Target, protein GrpE from Parcubacteria group (the sequence may be one domain of it): MGQEEKNLPAEMEKLQLKLLETEKQAQENLAGWQRAQADYANFKRETDQRQKDLFEFANAAFMTEFLPIYSHFKLALEHMPEGQRKIDWVIGIRHIKKQFQDWLKKYKIEEIKTIGELFNHNLHEAVTHEEQAGYKSETIFAEVQPGYTLNGKVLMPAKVKVAK
Binder, a 90-residue minibinder that serves as the first current lead: MLEMFLSLLDLFKEILETLKEYAEESSSESKEVESAIKEVEEEEEEVEEILEDGEDEEEIIEEFEEFYYFVLKMMVAIIVAIIAMRKRNQ

Folding the sequences together gives this model.
Amino acid sequence: MGQEEKNLPAEMEKLQLKLLETEKQAQENLAGWQRAQADYANFKRETDQRQKDLFEFANAAFMTEFLPIYSHFKLALEHMPEGQRKIDWVIGIRHIKKQFQDWLKKYKIEEIKTIGELFNHNLHEAVTHEEQAGYKSETIFAEVQPGYTLNGKVLMPAKVKVAK
Amino acid sequence: MLEMFLSLLDLFKEILETLKEYAEESSSESKEVESAIKEVEEEEEEVEEILEDGEDEEEIIEEFEEFYYFVLKMMVAIIVAIIAMRKRNQ
Repeated sequence: MGQEEKNLPAEMEKLQLKLLETEKQAQENLAGWQRAQADYANFKRETDQRQKDLFEFANAAFMTEFLPIYSHFKLALEHMPEGQRKIDWVIGIRHIKKQFQDWLKKYKIEEIKTIGELFNHNLHEAVTHEEQAGYKSETIFAEVQPGYTLNGKVLMPAKVKVAK
Repeated sequence: MLEMFLSLLDLFKEILETLKEYAEESSSESKEVESAIKEVEEEEEEVEEILEDGEDEEEIIEEFEEFYYFVLKMMVAIIVAIIAMRKRNQ
């Protein structure tokens, strides 16, 4: 007993120094873990947003190549003579147009409104400005080429003729 | 992108099946429409294999031109079929 107690003051001081160092290390580790957790949350948020942006860009790029083809297809269907009678294949053509329109809408593609609207340089590209009877100044009176939005953002401006 | 393309292929198949309903059986137009449906089904199988292999859609940008040309081919095939069927019915 006496020999063990004679060593207590030196062992106590040694334990106290070790406790202080351990507490300092624990505080440093906690701060490091809190910093790492914050960095991971920021990295995850940025990575998730970047991936979303890449998917939206790829879809927009595909649609930019597809929509000119669809526009020609739509015009071809619209300019087919309907004939003197209604026949089942004319109804089928209308159904096909509807299927394409629904598909585009599913991917949030909308056609830009043109004829009768006021010219808006954010939505439309004027190919001509000319006087046109029956139309108010700056009103679109003809659509040369359809335009489209994706999620409300202009993907392809509509090419129009504007009354002056 | 691959899911959008697969969805577009489904749309092409639905349209071609509609056109097949209006075509005369055993006509050249009916056979061309059936051939186009088969091509769409083969392309669908190819796209599904790519998805199963786990390729990233952003890594497929190099293959984008092949998908684009297939879309163009199918759109032209649909227009040609419609025109041919319309001329026959006049």
Every structure here is modelled, and every verdict on binding is a prediction computed from the modelled interface, not a measurement.

Problem. On helix 1 of the binder, L11 packs against the target's Q99, F100 and W103, and I15 packs against the target's I96 and F100. A candidate carries L11W + I15W, exchanging two mid-sized aliphatic side chains for the largest aromatic one. Does the greasy surface welcome the extra bulk?

Solution. The pair is strongly disfavored by the calculation, and the current lead stays. The model finds no placement it trusts, so there are no new contacts to read. A likely reason is size: two indoles may be too large for space that leucine and isoleucine already fill. The mutations were made together, so neither can be blamed alone.

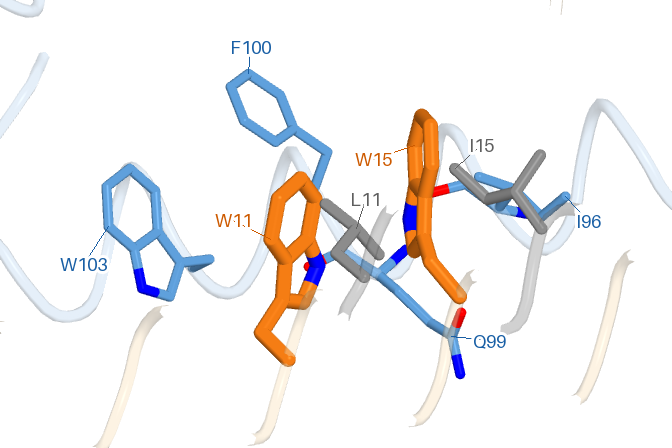
Close-up of L11W + I15W, old side chains gray, new ones orange, and target residues I96, Q99, F100 and W103 blue. In every panel, a dashed line is a polar contact in that particular model; a bond that most other predictions lack is treated as absent in the text.

Problem. Further along helix 1, T18 only grazes the target's H95 and Q99. The mutation T18I replaces a small, partly polar side chain with a wholly hydrophobic one. What should happen?

Solution. The modelled interaction gets stronger, and T18I is carried into the current lead. I18 now packs on the target's W89, G92, I93 and I96. Elsewhere, the binder's M1 gains F55, L8 gains F100 and E14 gains I96, while M4 loses N59 and M63 and Y22 loses G92. As this is a single mutation, the gain belongs to it, probably because isoleucine buries more hydrophobic surface here than threonine can.

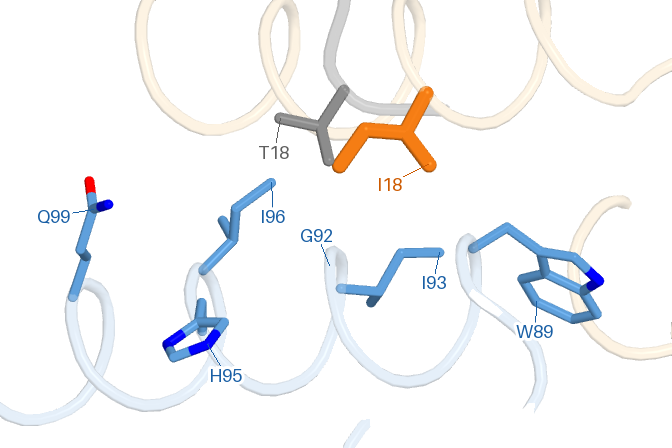
Close-up of T18I with target residues W89, G92, I93, H95, I96 and Q99.

Problem. Two mutations on helix 3 come together: I60E + Y68Q. I60 has no lasting contact with the target, whereas Y68 packs on the target's F62 and E65. Is it wise to give up a tyrosine that touches two residues?

Solution. This candidate is favored by the calculation and becomes the current lead. Q68 keeps its packing on F62 but loses E65, and E60 comes only loosely near F55. The listed contacts do not explain the gain, and the pair does not show which mutation matters.

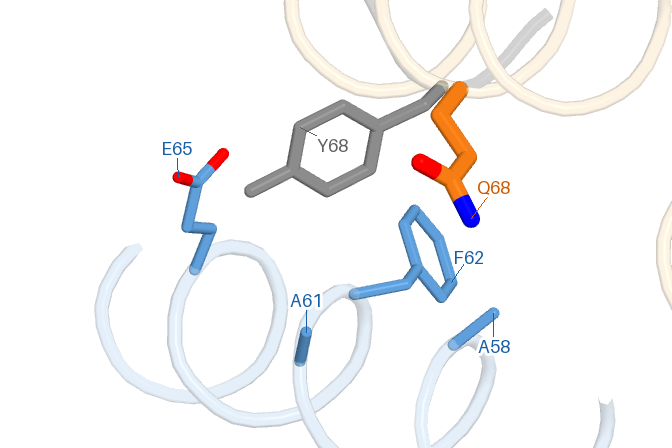
Close-up of Y68Q with target residues A58, A61, F62 and E65.

Problem. Near the start of helix 1, E3 lies at the fringe of the interface, just brushing the target's Y107. E3R reverses its charge. Does the sign matter?

Solution. Hardly at all: the predicted interaction is essentially unchanged, and the current lead keeps E3. R3 brushes Y107 as lightly as glutamate did. A side chain with so little contact probably has little influence, whatever its charge.

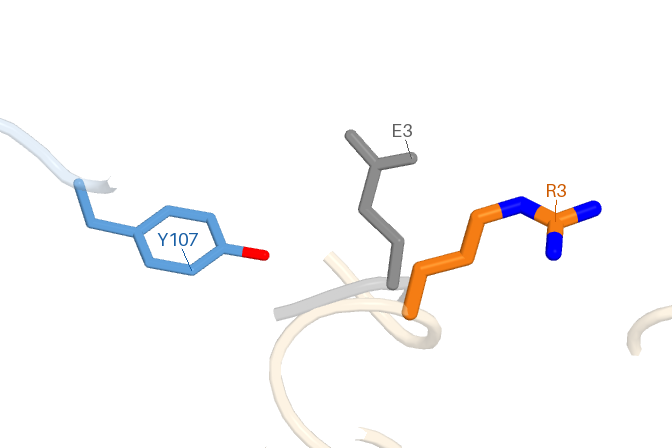
Close-up of E3R with target residue Y107.

Problem. I15 on helix 1 now packs on the target's F73, I93, I96 and F100, and I79 on helix 3 packs on the target's I69, H72 and F73. The candidate I15F + I79F puts a phenylalanine at each position. Can a ring smaller than tryptophan's fit?

Solution. It is strongly disfavored, and the current lead is retained. Once more the model offers no trustworthy placement, so the new contacts are unknown. Both isoleucines sit among several target side chains, and the added aromatic bulk may crowd them, though the pair leaves open which position suffers.

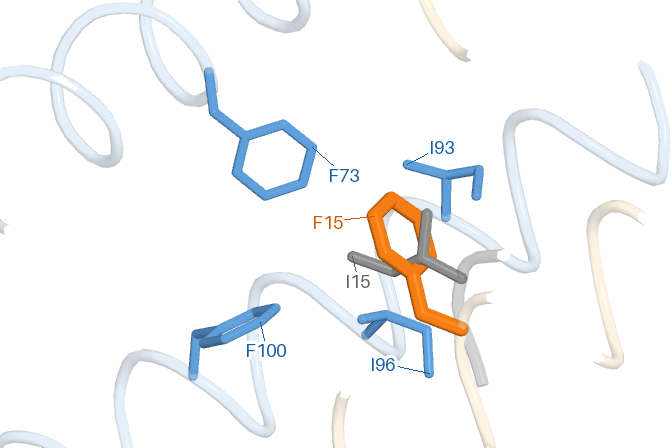
Close-up of I15F with target residues F73, I93, I96 and F100.

Problem. M4, on helix 1, packs on the target's N59, F62, W103 and Y107. M4I keeps the side chain hydrophobic but makes it shorter and branched. Is hydrophobicity enough?

Solution. Apparently not. The modelled interaction gets much weaker, and M4 stays in the current lead. I4 still packs on W103 and Y107 but no longer on N59 or F62, and the binder's E57 and I61 both lose F55. This mutation stands alone, so the position itself is sensitive; the likeliest reason is that isoleucine lacks methionine's reach.

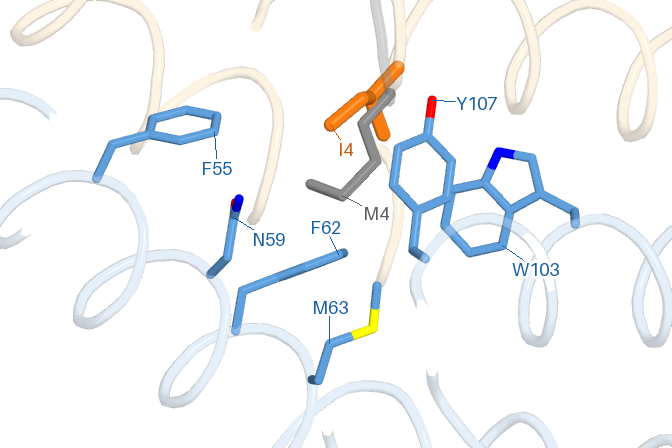
Close-up of M4I with target residues F55, N59, F62, M63, W103 and Y107.

Problem. Four mutations arrive at once: M1S + S7E + Y22E + F64L. In the loop before helix 1, M1 lightly touches the target's F55 and N59. On helix 1, S7 hydrogen-bonds to W103, and Y22 packs on D88 and W89. On helix 3, F64 has no steady partner. What is the net effect?

Solution. The set is favored by the calculation, and all four mutations enter the current lead. E7 forms a salt bridge with the target's K106, hydrogen-bonds to Y107, and packs on W103 and Y107. E22 keeps W89 but drops D88, while S1 and L64 make only light contacts. Elsewhere, M4's backbone gains a hydrogen bond to W103, Q68's side chain gains one to the backbone of A58, R86 gains packing on P81, and E57 loses F55. Opposite charges meeting at K106 are a plausible source of the gain, but the four mutations are never separated.

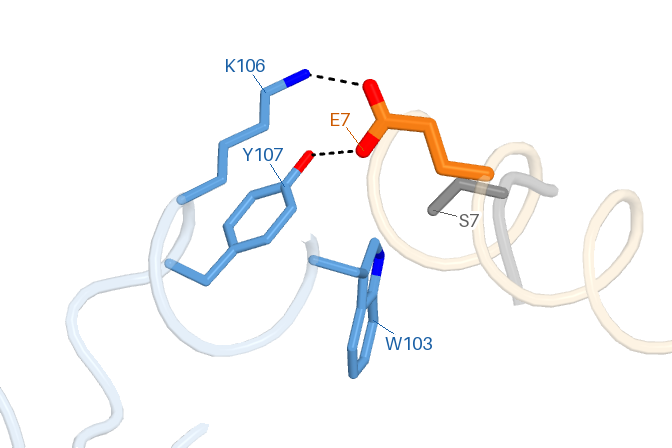
Close-up of S7E with target residues W103, K106 and Y107.

Problem. S1 sits in the loop at the binder's beginning, lightly touching the target's N59. S1G removes its side chain altogether. Is anything lost?

Solution. Nothing noticeable; the prediction stays level and S1 remains. G1 lies loosely near F55 and N59. The serine side chain probably contributes little at this edge.

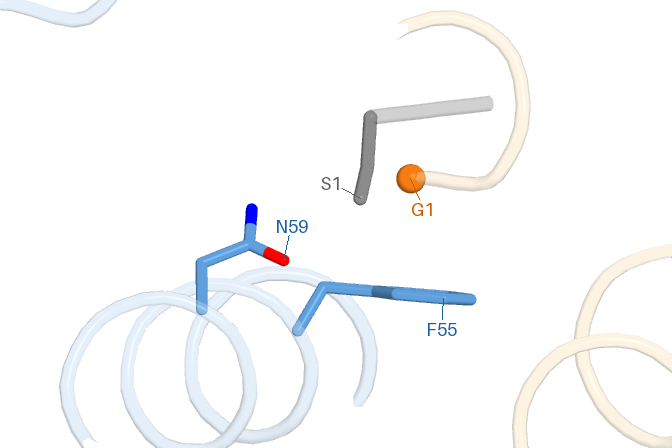
Close-up of S1G with target residues F55 and N59.

Problem. Near the end of helix 3, M85 packs on the target's W89. Its neighbour R86 packs on M80 and P81, its side chain hydrogen-bonds to the backbone of A76, and its own backbone hydrogen-bonds to Q84. How does M85L + R86I fare?

Solution. The calculation sees no real difference, so the current lead is unchanged. L85 still packs on W89. I86 keeps M80 and the backbone hydrogen bond to Q84, but loses P81 and the bond to A76. The binder's Q90 gains P81, while L19 loses W89 and I93 and Q68 loses its bond to A58. Leucine, also hydrophobic, is probably a fair stand-in for methionine against W89.

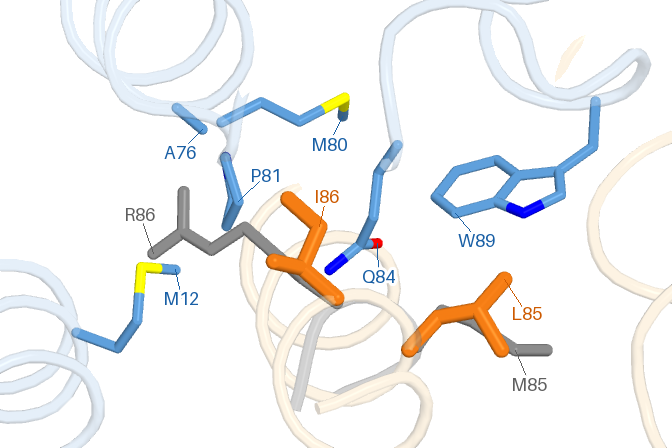
Close-up of M85L + R86I, the old binder laid onto the new pose, with target residues including A76, M80, P81, Q84 and W89.

Problem. E3, still just brushing the target's Y107, is changed again, this time by E3Q, which removes the charge while nearly keeping the size. Does neutrality help?

Solution. The result is a tie, and E3 is kept. Q3 grazes Y107 just as before. With so slight a contact, the charge seems to matter little.

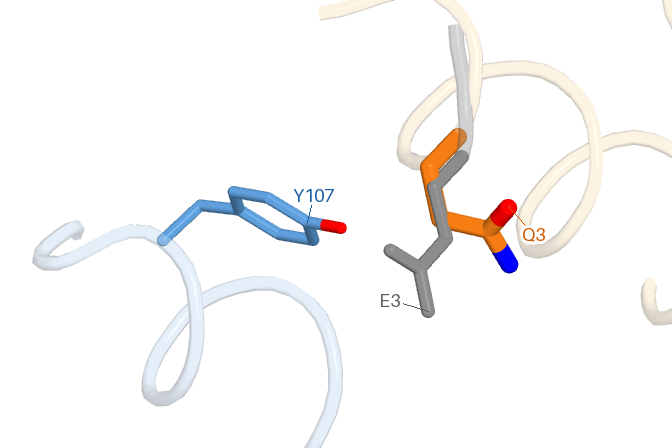
Close-up of E3Q with target residue Y107.

Problem. R86 still has its side-chain hydrogen bond to the backbone of the target's A76, its packing on M80 and P81, and its backbone bond to Q84. R86E turns the positive charge negative. Is the arginine essential?

Solution. Not by this prediction, which barely moves; the current lead keeps R86. E86 retains M80 and the backbone bond to Q84, but the A76 bond and P81 are gone, and the binder's N89 loses its contacts with Q84. The arginine's extra contacts probably add little overall.

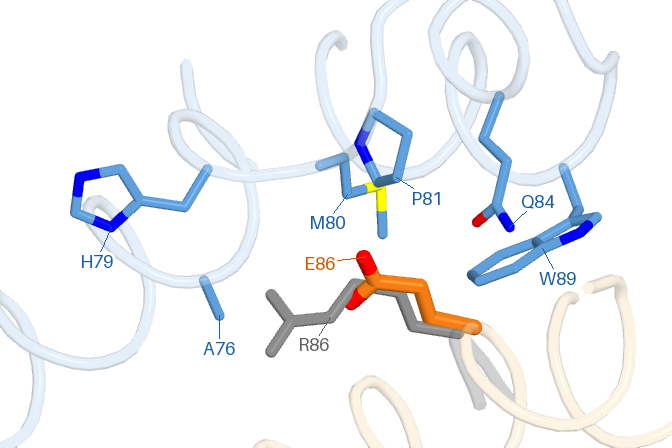
Close-up of R86E with target residues A76, H79, M80, P81, Q84 and W89.

Problem. N89, close to the end of helix 3, packs on the target's Q84 and hydrogen-bonds to it through its backbone. N89Q lengthens the side chain while keeping its amide. Does the added reach pay?

Solution. The prediction holds steady, so N89 stays. Q89 packs on Q84, I87 and W89, but the backbone bond to Q84 disappears, as does Q68's bond to A58. The gains and losses may roughly cancel.

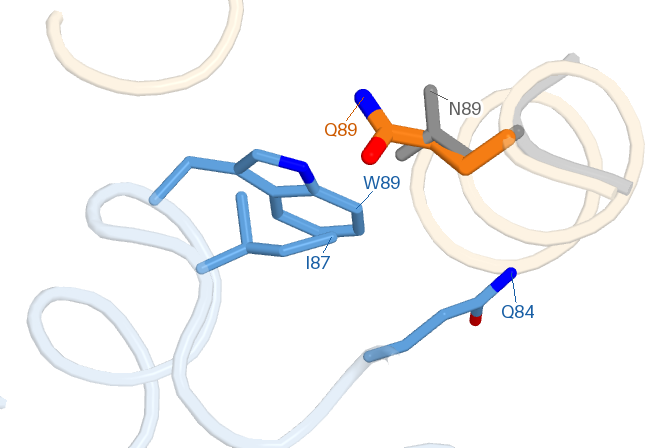
Close-up of N89Q with target residues Q84, I87 and W89.

Problem. On helix 3, Q68 packs on the target's F62 and its side chain hydrogen-bonds to the backbone of A58, while M85 packs on W89. The candidate is Q68L + M85A. Can leucine's grease make up for a trimmed methionine?

Solution. The calculation strongly disfavors the exchange, and the current lead stands. L68 still packs on F62 but cannot make the side-chain hydrogen bond, and A85 has no steady contact. The whole pose shifts: the binder's E65 and Y69 gain the target's F62, Y69 also gains the target's E65, I15 loses I93, and V71 loses F62 and F66. A lost polar contact and a lost hydrophobic one may both contribute; the pair cannot divide the blame.

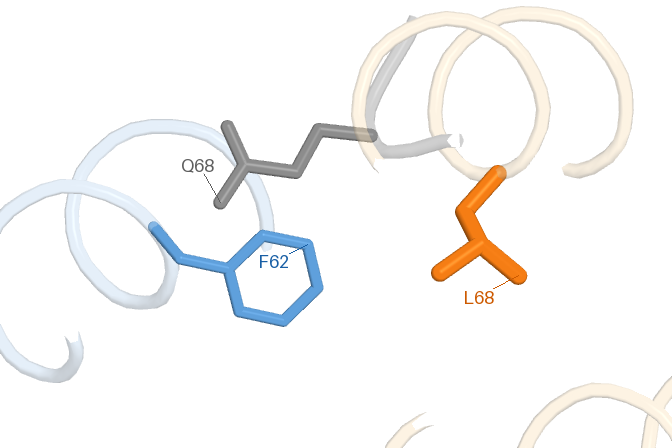
Close-up of Q68L, the old binder laid onto the new pose, with target residue F62.

Problem. N89, with its packing and backbone hydrogen bond at the target's Q84, is now replaced by a large aromatic residue through N89Y. Does bulk do harm here?

Solution. Neither harm nor help: the prediction is about the same, and N89 remains. Y89 keeps both interactions with Q84 and adds packing on I87 and W89, while R86 loses P81. This end of the helix probably has room for a larger side chain, but filling it brings no clear gain.

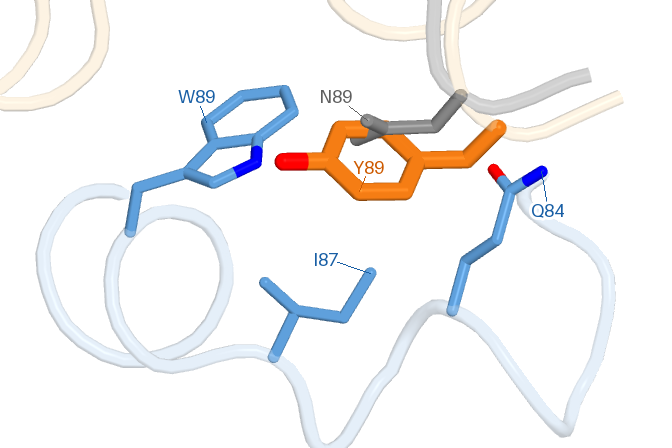
Close-up of N89Y with target residues Q84, I87 and W89.

Problem. On helix 1, E7 packs on the target's W103 and Y107, forms a salt bridge with K106 and hydrogen-bonds to Y107. Next to it, L8 packs on F66, F100 and W103. E7D + L8A shortens both while preserving the acid. Is the charge alone sufficient?

Solution. The modelled interaction gets far weaker, and the current lead is untouched. With no confident placement, the new contacts cannot be read. Aspartate may fall short of K106, and alanine offers much less hydrophobic surface than leucine, but the two effects are not separated.

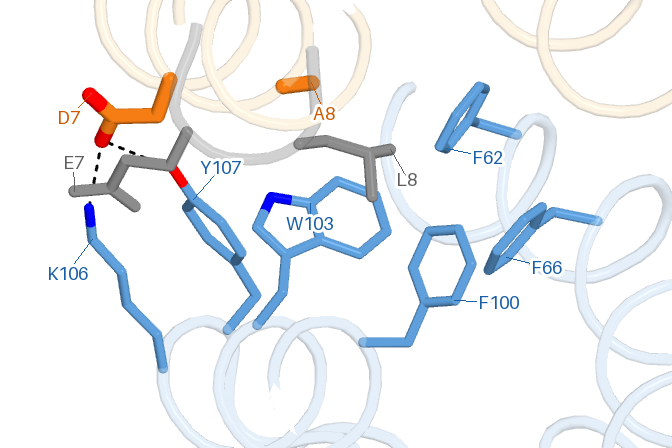
Close-up of E7D + L8A with target residues F62, F66, F100, W103, K106 and Y107.

Problem. Four mutations span two helices: M4F + F12Q + I61A + V76T. On helix 1, M4 packs on the target's F62, W103 and Y107, with a backbone hydrogen bond to W103, and F12 packs on F100. On helix 3, I61 packs on Q51 and F55, and V76 packs on I69. What survives?

Solution. No reliable interface does. The candidate is strongly disfavored, the model has no confident placement for it, and the current lead is kept. Three of the mutations make hydrophobic contacts smaller or more polar, a likely weakness, though no single one can be held responsible.

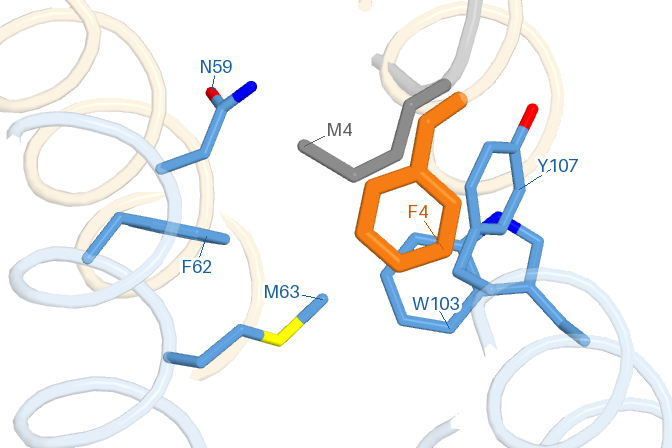
Close-up of M4F, the variant laid onto the current lead's pose, with target residues N59, F62, M63, W103 and Y107.

The overall best is therefore the lead formed by M1S + S7E + Y22E + F64L on top of T18I and I60E + Y68Q. The calculation favors it strongly over the starting binder, with a confident predicted interface: SLEMFLELLDLFKEILEILKEEAEESSSESKEVESAIKEVEEEEEEVEEILEDGEDEEEEIEELEEFQYFVLKMMVAIIVAIIAMRKRNQ

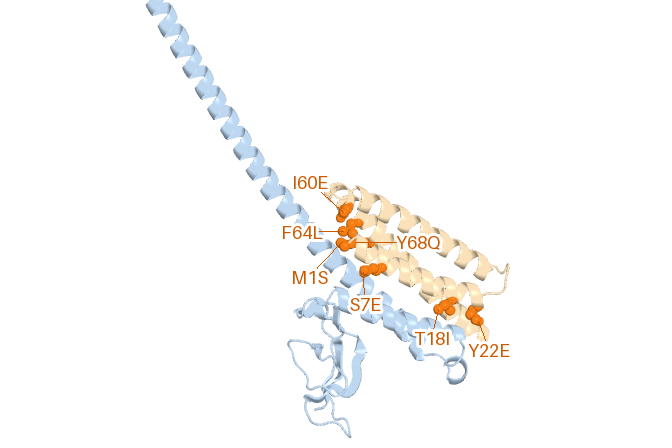
The whole final complex, target pale blue and binder pale orange, with side chains that differ from the start as orange spheres.

What does this target want from a binder? The predictions favor a hydrophobic face on helix 1, with L8, L11, I15 and I18 lying against the target's W89, I93, I96, F100 and W103. Position 18 gives the clearest lesson: isoleucine outdoes threonine. Position 4 favors methionine over isoleucine, and phenylalanine also fails there, though only in a group of four. At position 7, a glutamate that reaches K106 looks valuable, with the doubt that its mutation came in company. On helix 3, the predictions favor glutamine at 68, where polarity sits beside F62, and a sizeable hydrophobic residue at 85 against W89; both readings rest on combined mutations. Positions 1, 3, 86 and 89 tolerate change with little predicted effect. The things to avoid are larger aromatics in place of the aliphatic residues at 11, 15 and 79, and trimming the side chains that fill the hydrophobic contacts, again with the caution that those failures came from mutations made together.